# Nanobody designs against an alphabaculovirus endonuclease

The target was an endonuclease from an unclassified Alphabaculovirus, possibly a single domain of it.

Target sequence: MFDNRLYSIYIIQTDKNQYYTGITSNVKKRFQQHVNGNGAKFLKCKNKIELVFQTPYTMCLSCSLKVEKKIKKRTKAFKIKLIKGCVDITKLVPPICRKRLCK

Starting nanobody, numbered sequentially along the chain: QVQLQESGGGLVQAGGSLRLSCAVSGSSVDNLRVGWYRQAPGKQREFVASIGFLGVTRYRDSVKGRFTISRDNAKNTVYLQMNSLKPEDTAVYYCNARPYYQWSSSSPGDYWGQGTQVTVSS

Predicted starting complex, target first:
């Protein structure tokens, strides 16, 4: 894989208080795709969505996928704490990737 | 540190209008979900309106069509235009902000202003 882009992890809240976690190299574009119904299946049938969290663009694709997977496995309560800034997301980044990408 | 300063509250007769302002310092409004909550005496604080990422707005059902939230990026300020005011809109109105950008747990959850009183007489 020859992807040199850096990725943000983001969370979208629906009007039914559901939380969608994703990664992208362009949050504005990806959010607009979700709004237009051209994004994730989970979000296609939701009336109103809102971006509630994003990281800076600091992770390679591989690291961002690993961190995304860790967040998707967590409870709704954990995601709410993350959104409120009560969780240090850098502690979810693998140590080798932290040294390279998480300055 | 994000700081919020509300202004524009006051006394107005039913049917009248007010515009609340929330001046934001310490961060660009583009990086924040900014909203208004209100609290009447003896009642729980309730959501009124918000404006967020890419200008997405939300409203409490009881204020839809009467209140409009807007954002002026050049002035780093959020406004709540309140039209057709009713006595039940009487409350202290609080500005609230929540950052989208987070990398470490360096910021507590939401930031709140001090509140501004809105009183609607019949």
């Amino acid at each position: 894989m020859f992807d040199n882009r850096l990725y943000s992890i983001y969370i979208i809240q629906t009007d039914k208080n559901q939380y969608y976690t994703g990664i992208t190299s362009n949050v504005k574009k990806r959010f607009q795709q979700h709004v237009n119904g051209n994004g994730a299946k989970f979000l296609k049938c939701k009336n109103k969505i809102e971006l509630v969290f994003q990281t800076p663009y600091t992770m390679c694709l591989s690291c961002s996928l690993k961190v995304e997977k860790k967040i998707k496995k967590r409870t709704k309560a954990f995601k709410i704490k993350l959104i409120k800034g009560c969780v240090d997301i850098t502690k979810l980044v693998p140590p080798i990737c932290r040294k390279r990408l998480c300055k | 540190q994000v700081q919020l300063q509300e202004s524009g509250g006051g006394l107005v007769q039913a049917g009248g209008s007010l515009r609340l302002s929330c001046a934001v310092s310490g961060s660009s409004v583009d990086n924040l979900r900014v909203g208004w909550y209100r609290q009447a005496p003896g009642k729980q604080r309730e959501f009124v309106a918000s404006i967020g990422f890419l200008g997405v707005t939300r409203y409490r059902d009881s204020v839809k069509g009467r209140f409009t939230i807007s954002r002026d990026n050049a002035k780093n300020t959020v406004y709540l235009q309140m039209n057709s005011l009713k006595p039940e809109d009487t409350a202290v109105y609080y500005c609230n902000a929540r950052p989208y950008y987070q990398w470490s747990s360096s910021s507590p959850g939401d930031y709140w202003g001090q509140g501004t009183q809105v009183t609607v007489s019949s």

All structures and binding effects described here were predicted by computation, and none was measured at the bench.

## Design 1

Q102→Y, S105→G and G109→L, all in the binder's CDR3, likely disfavored complex formation. Y102 kept the main-chain hydrogen bond with target Q54 but lost glutamine's bonds to the backbone of target I83 and G85. G105 gained a backbone bond with target V87, while L109 traded its bond with target K84 for packing. Losing these polar anchors may have outweighed the gains. The starting design remained the running best.

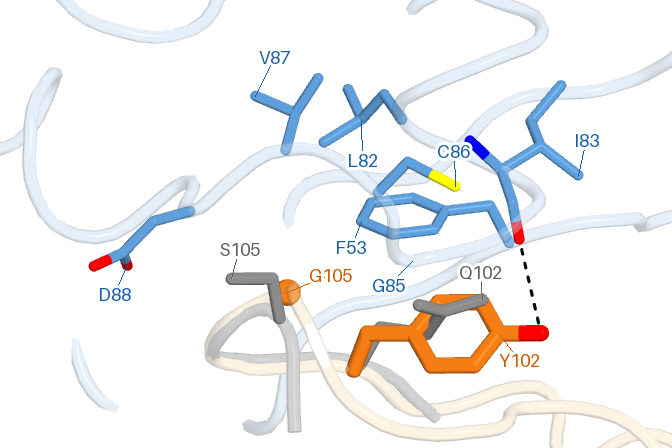
Q102→Y and S105→G near target F53, I83, G85 and V87, with old side chains gray, new ones orange and target residues blue. Only one of the repeated predictions is pictured each time, with dashes for its possible hydrogen bonds; a bond that most other predictions lack is treated as absent in the text.

## Design 2

The binder with L54→I, Y100→V and S105→R was predicted to be a far weaker hit than the running best. Originally, L54 in CDR2 lay against target helix residues K28 and F31, Y100 in CDR3 against strand residues L51 and V52, and S105 against C86 through D88. The variant could not be placed reliably, leaving the cause unresolved.

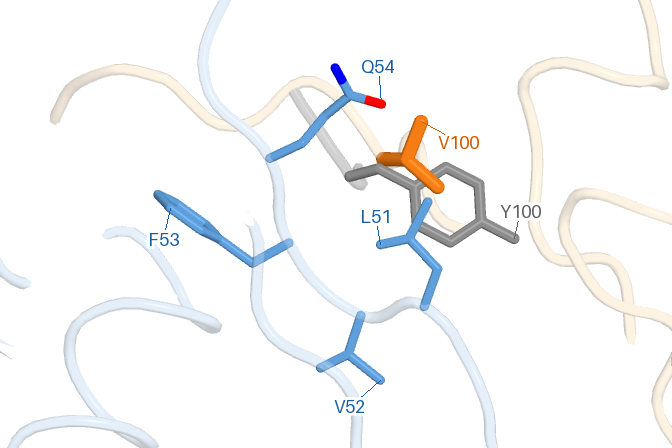
Y100→V beside target L51, V52, F53 and Q54.

## Design 3

Following L54→Y and V56→T, predicted affinity fell sharply relative to the running best. Both original CDR2 side chains touched target F31, and the mutations added bulk at one position and polarity at the other. They may have disturbed that hydrophobic patch, but no dependable model of the complex emerged.

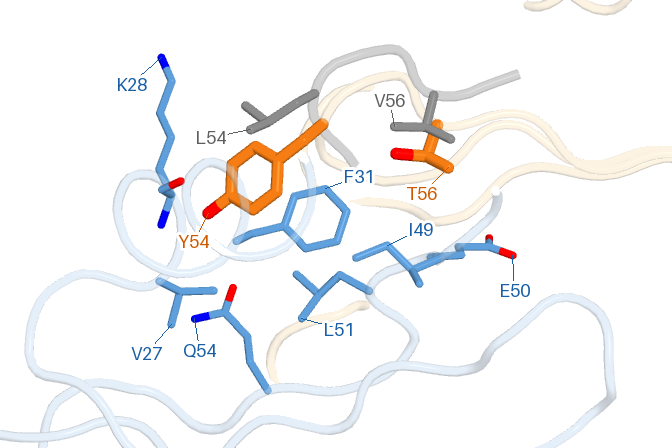
L54→Y and V56→T near target K28, F31, I49 and L51.

## Design 4

The variant carrying Y100→I and S105→W showed a large computed loss in affinity. It removed the aromatic ring beside target L51 and V52 and put a bulky one where serine had met target C86 through D88. Its binding mode was too uncertain to implicate either mutation.

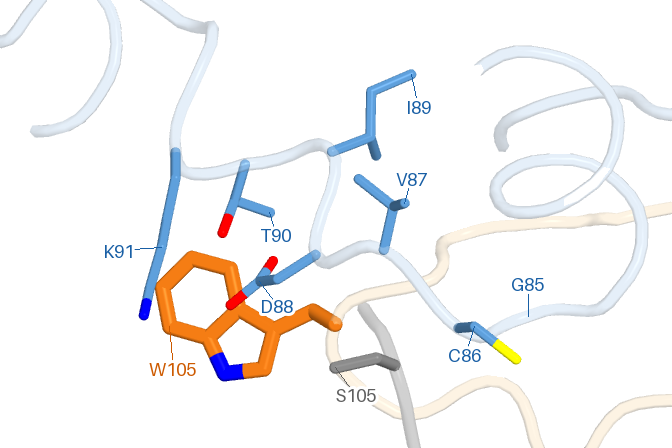
S105→W, laid onto the earlier design's pose, near target C86, V87 and D88.

## Design 5

Versus the running best, the Y101→G, S105→A variant was probably a much weaker binder. Y101 in CDR3 had covered target Q54, T55 and P56. Glycine removes that surface and loosens the backbone, a plausible cost, although the variant had no trustworthy pose and the alanine was not tested separately.

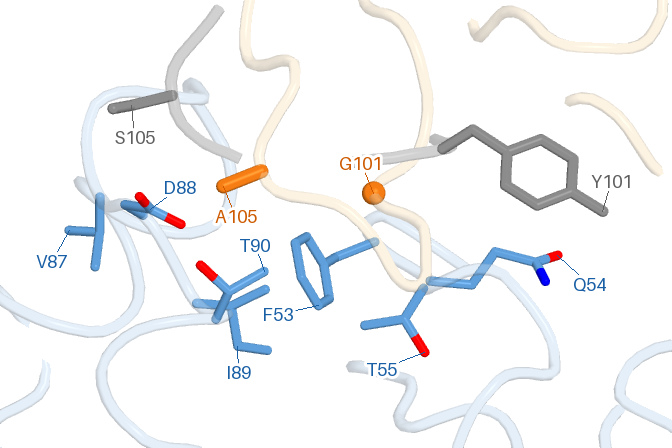
Y101→G and S105→A, laid onto the earlier design's pose, near target Q54, T55, V87 and D88.

## Design 6

P99→I, Y100→W and S104→G were predicted to strongly disfavor complex formation. Binder P99 had only grazed target V52 and I83, and S104 target V87 and D88. Losing proline's rigidity while enlarging its neighbor could have reshaped CDR3, but the complex was not modelled with enough confidence to tell.

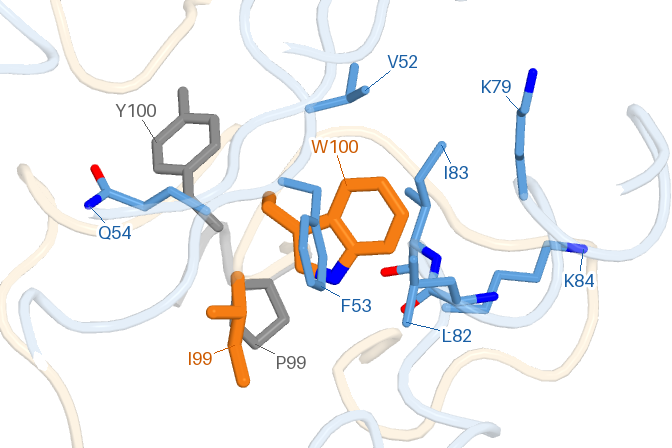
Y100→W and P99→I, laid onto the earlier design's pose, near target V52, Q54 and I83.

## Design 7

The binder with Y101→L and Q102→R was a stronger predicted hit than the running best. L101 covered target Q54, T55 and P56 as tyrosine had, so a ring appeared unnecessary there. R102 kept the main-chain bond with target Q54 and the contact with F53, and now bonded to the backbone of I83 and K84 rather than I83 and G85. Arginine's long hydrogen-bond donor may suit the carbonyls at this helix end. Both mutations were carried forward in the new running best.

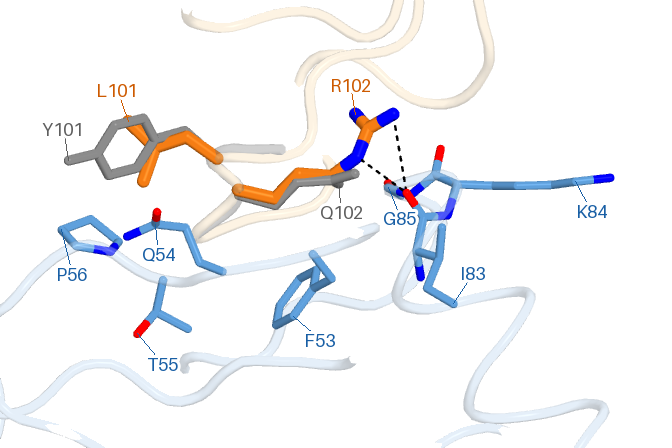
Q102→R and Y101→L near target F53, Q54, P56, I83 and K84.

## Design 8

Modelled affinity following F53→V and S105→P decreased against the running best. Binder F53 in CDR2 had reached target V27, K28, F31 and L51, whereas valine only brushed L51. P105 settled more closely against target C86 through D88, but that apparently did not make up for the vacated hydrophobic patch.

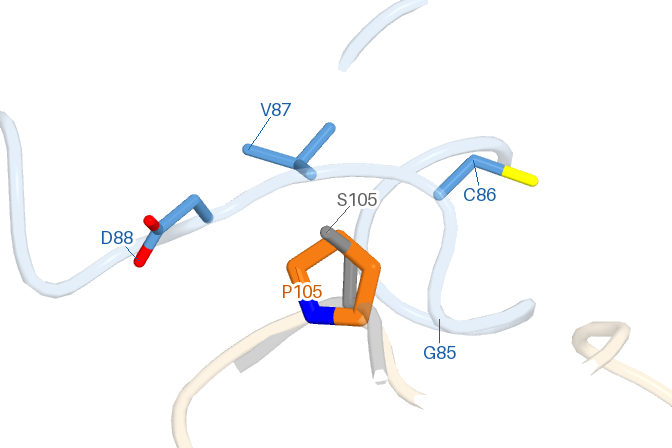
S105→P beside target G85, C86, V87 and D88.

## Design 9

The T57→Q, S105→P variant gave a loss in predicted affinity. Q57 in CDR2 kept the backbone bond to target K48, and P105 rested against target V87 and D88. Elsewhere, binder R102 lost its bond to target K84, P108 left target C86, and R58 stopped packing against target E50. These indirect losses may explain the result.

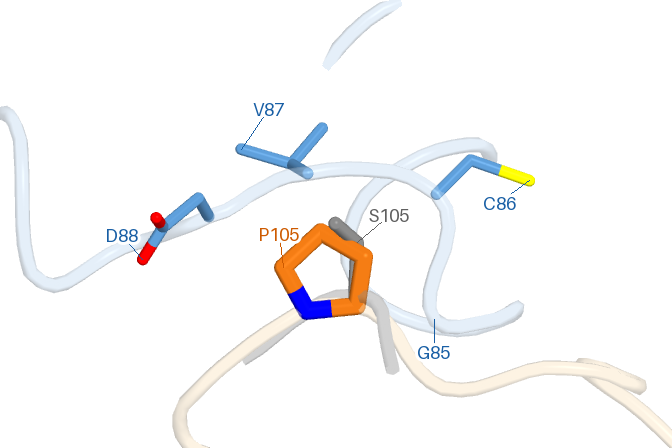
S105→P next to target C86, V87 and D88.

## Design 10

Compared with the running best, the L54→Y, V56→T, S105→P variant was probably a far weaker binder. Y54 touched target F31 but lost K28, and T56 kept target E50 but lost F31. P105 lay against target C86 through D88, while binder R102 and P108 again lost their bond to K84 and contact with C86, respectively. Both CDR2 and CDR3 seemed less well seated.

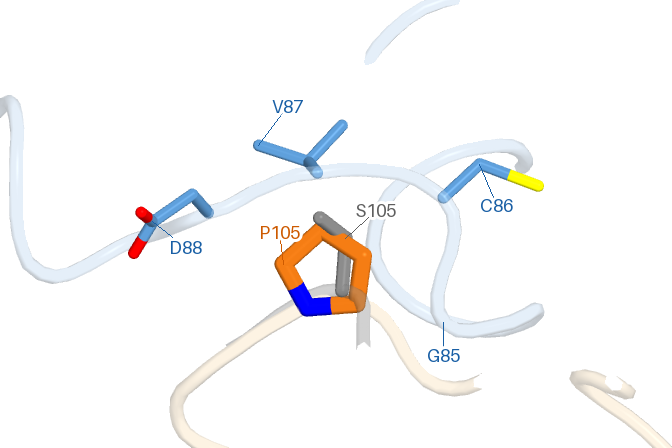
S105→P with target residues G85 through D88.

## Design 11

F53→V, L54→Y and V56→T together likely favored complex formation. V53 touched only target L51, while Y54 spanned target K28, F31 and L51, covering much of the phenylalanine's former patch. T56 left F31, lay against target K48 and E50, and hydrogen-bonded to the I49 backbone, which valine's side chain cannot do. Binder R58 also gained a bond to the target Q13 backbone.

Y54 and T56 had fared badly alongside F53 in designs 3 and 10, so shrinking residue 53 probably made room for the tyrosine. All three mutations entered the running best.

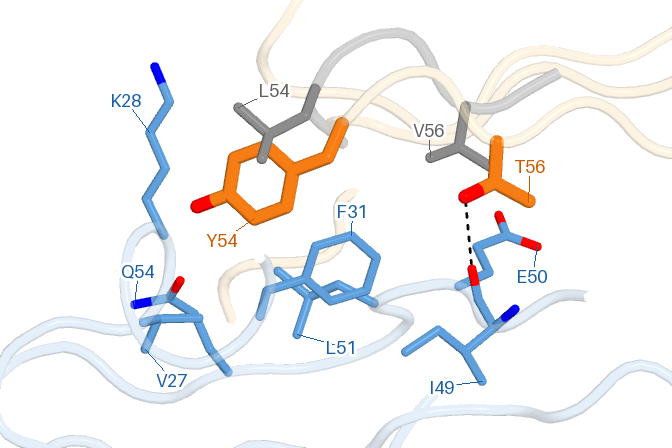
L54→Y and V56→T with target K28, F31, I49, E50 and L51.

## Design 12

The binder with R58→L, Y100→I and P108→Y was predicted to be a weaker hit than the running best. In CDR2, L58 touched target D15, K48 and E50 but gave up arginine's salt bridge with E50 and bond to Q13. I100 kept the main-chain bond with target Q54, while Y108 in CDR3 lost target C86. Replacing a complementary charge with a hydrophobic group probably contributed.

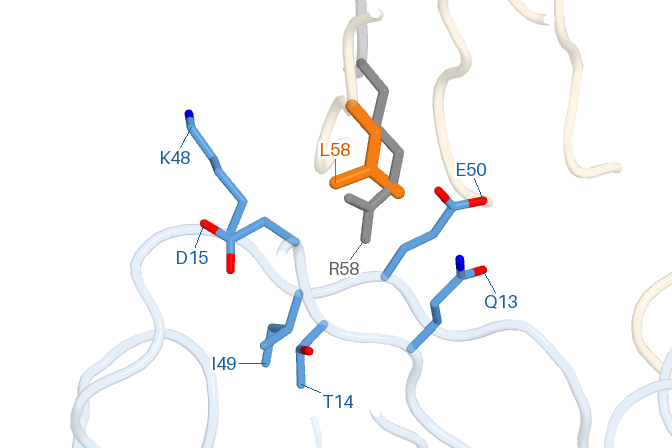
R58→L near target Q13, D15, K48 and E50.

## Design 13

Following S104→G and S105→P, computed affinity stayed about level with the running best. These CDR3 positions only skimmed the target, near G85, D88 and T90 before and D88 through T90 afterward, which may explain their tolerance. Binder G109 lost its backbone bond with target K84. The running best was unchanged.

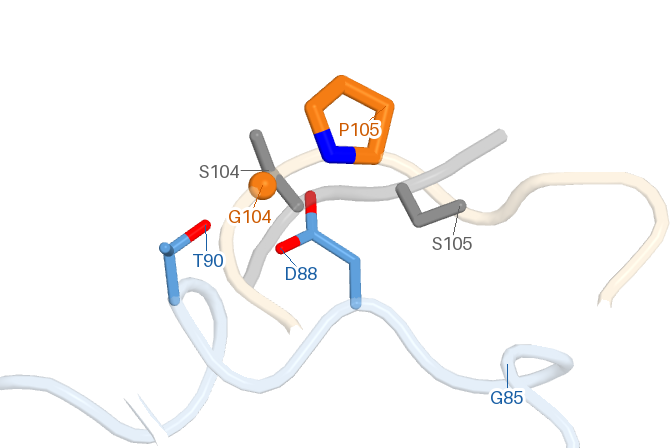
S104→G and S105→P near target G85, D88 and T90.

## Design 14

The S104→G, S105→P, S107→P variant showed a gain in predicted affinity. G104 and P105 still made only glancing contact near target D88, and binder residue 107 had no stable target contact before or after. S107→P was the only difference from design 13, and this time G109 kept its bond with target K84. The added proline may have stiffened CDR3 in a useful shape. This design became the running best.

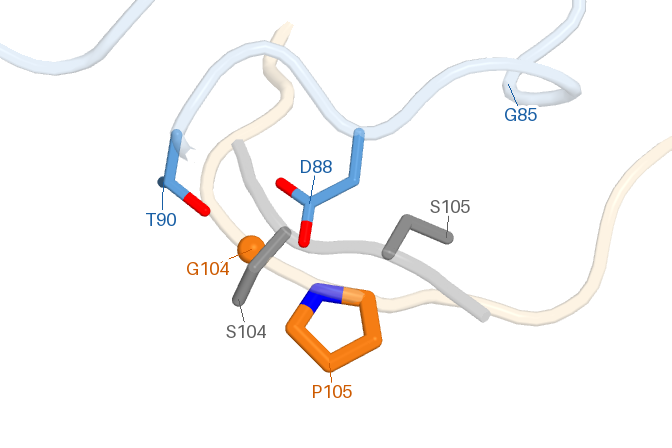
S104→G and S105→P alongside target G85, D88 and T90.

## Design 15

Versus the running best, the T57→Y, R98→W variant was probably the weaker binder. W98 in CDR3 removed a positive charge near target K84 and lay against I83 and K84. However, Y57 lost the backbone bond to target K48, and binder T56 lost its hold on K48, I49 and E50. That disruption may have outweighed any relief of charge repulsion.

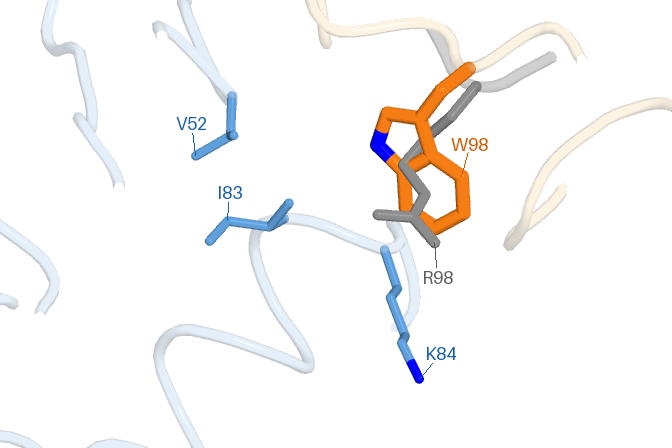
R98→W near target V52, I83 and K84.

## Design 16

Y54→L, Y100→F and R102→Y were predicted to weigh heavily against complex formation. L54 kept tyrosine's target partners. F100 and Y102 both touched target F53, but each lost its main-chain bond with Q54, and Y102 also lacked arginine's bonds to target I83 and K84. As in design 1, ring packing seemed a poor substitute for hydrogen bonds.

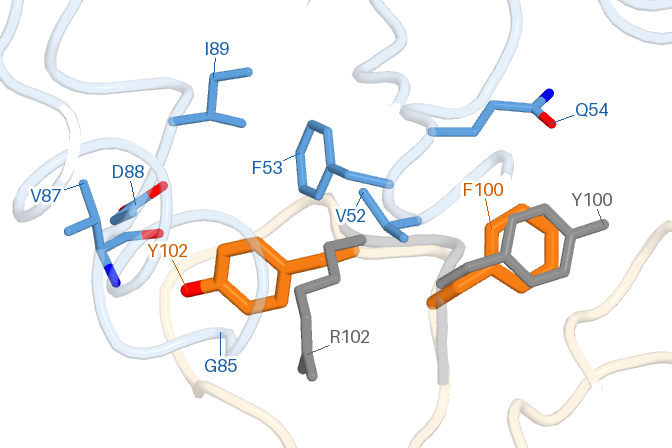
R102→Y and Y100→F near target V52, F53, Q54, G85 and D88.

## Design 17

The binder with Y54→K, P99→R and R102→S was a far weaker predicted hit than the running best. Lysine put a positive charge where tyrosine had touched target K28, arginine replaced the proline near target I83, and serine was probably too short to reach R102's partners, target I83 and K84. Without a credible pose, these explanations remained conjecture.

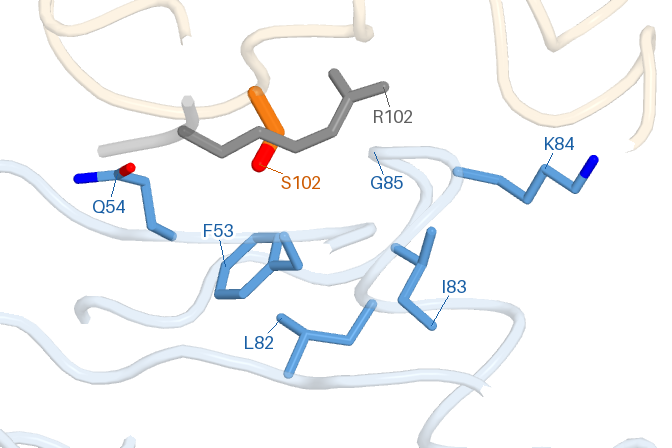
R102→S near target F53, Q54, I83 and K84.

## Design 18

Predicted affinity following R33→K and W103→T dropped steeply from that of the running best. K33 in CDR1 preserved the salt bridge with target E50. In CDR3, W103 had spread across target T55, P56, T58, M59, I89, T90 and V93, whereas threonine reached only P56. Emptying this site was the likelier cause.

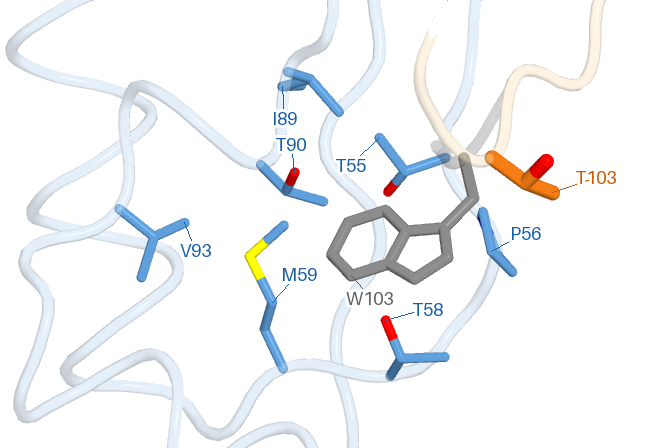
W103→T near target P56, T58, M59, I89, T90 and V93.

## Overall best design

Design 14 was best overall, with a confidently modelled interface and far better predicted binding than the start. It carried F53→V, L54→Y, V56→T, Y101→L, Q102→R, S104→G, S105→P and S107→P.

Final sequence: QVQLQESGGGLVQAGGSLRLSCAVSGSSVDNLRVGWYRQAPGKQREFVASIGVYGTTRYRDSVKGRFTISRDNAKNTVYLQMNSLKPEDTAVYYCNARPYLRWGPSPPGDYWGQGTQVTVSS

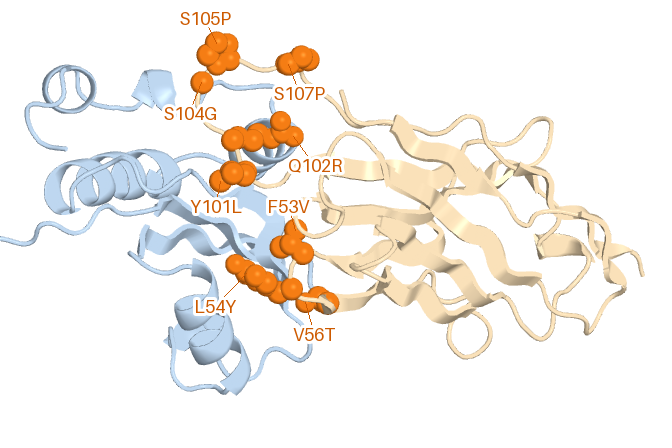
The final complex, with the target pale blue, the binder pale orange and side chains differing from the start as orange spheres.

## What the target wants from a binder

The predictions favored a CDR3 that bonded to target Q54 through the backbone of Y100 and R102, with a long hydrogen-bond donor at 102 reaching target I83 and K84. They also favored leucine at binder 101 and a large aromatic at 103, filling the site between target P56, M59 and I89. Proline at binder 107 helped alongside G104 and P105, apparently through loop shape.

In CDR2, the preferred arrangement paired a small V53 with Y54 over target K28, F31 and L51, while T56 and T57 bonded to target I49 and K48. Positive side chains at binder 33 and 58 complemented target E50.

The predictions argued against combining F53 with Y54 and T56, putting tyrosine at binder 102, shrinking W103, removing the charge at 58, or replacing T57, P99 or Y100. Because mutations were always tested in groups, these single-position preferences remained inferences.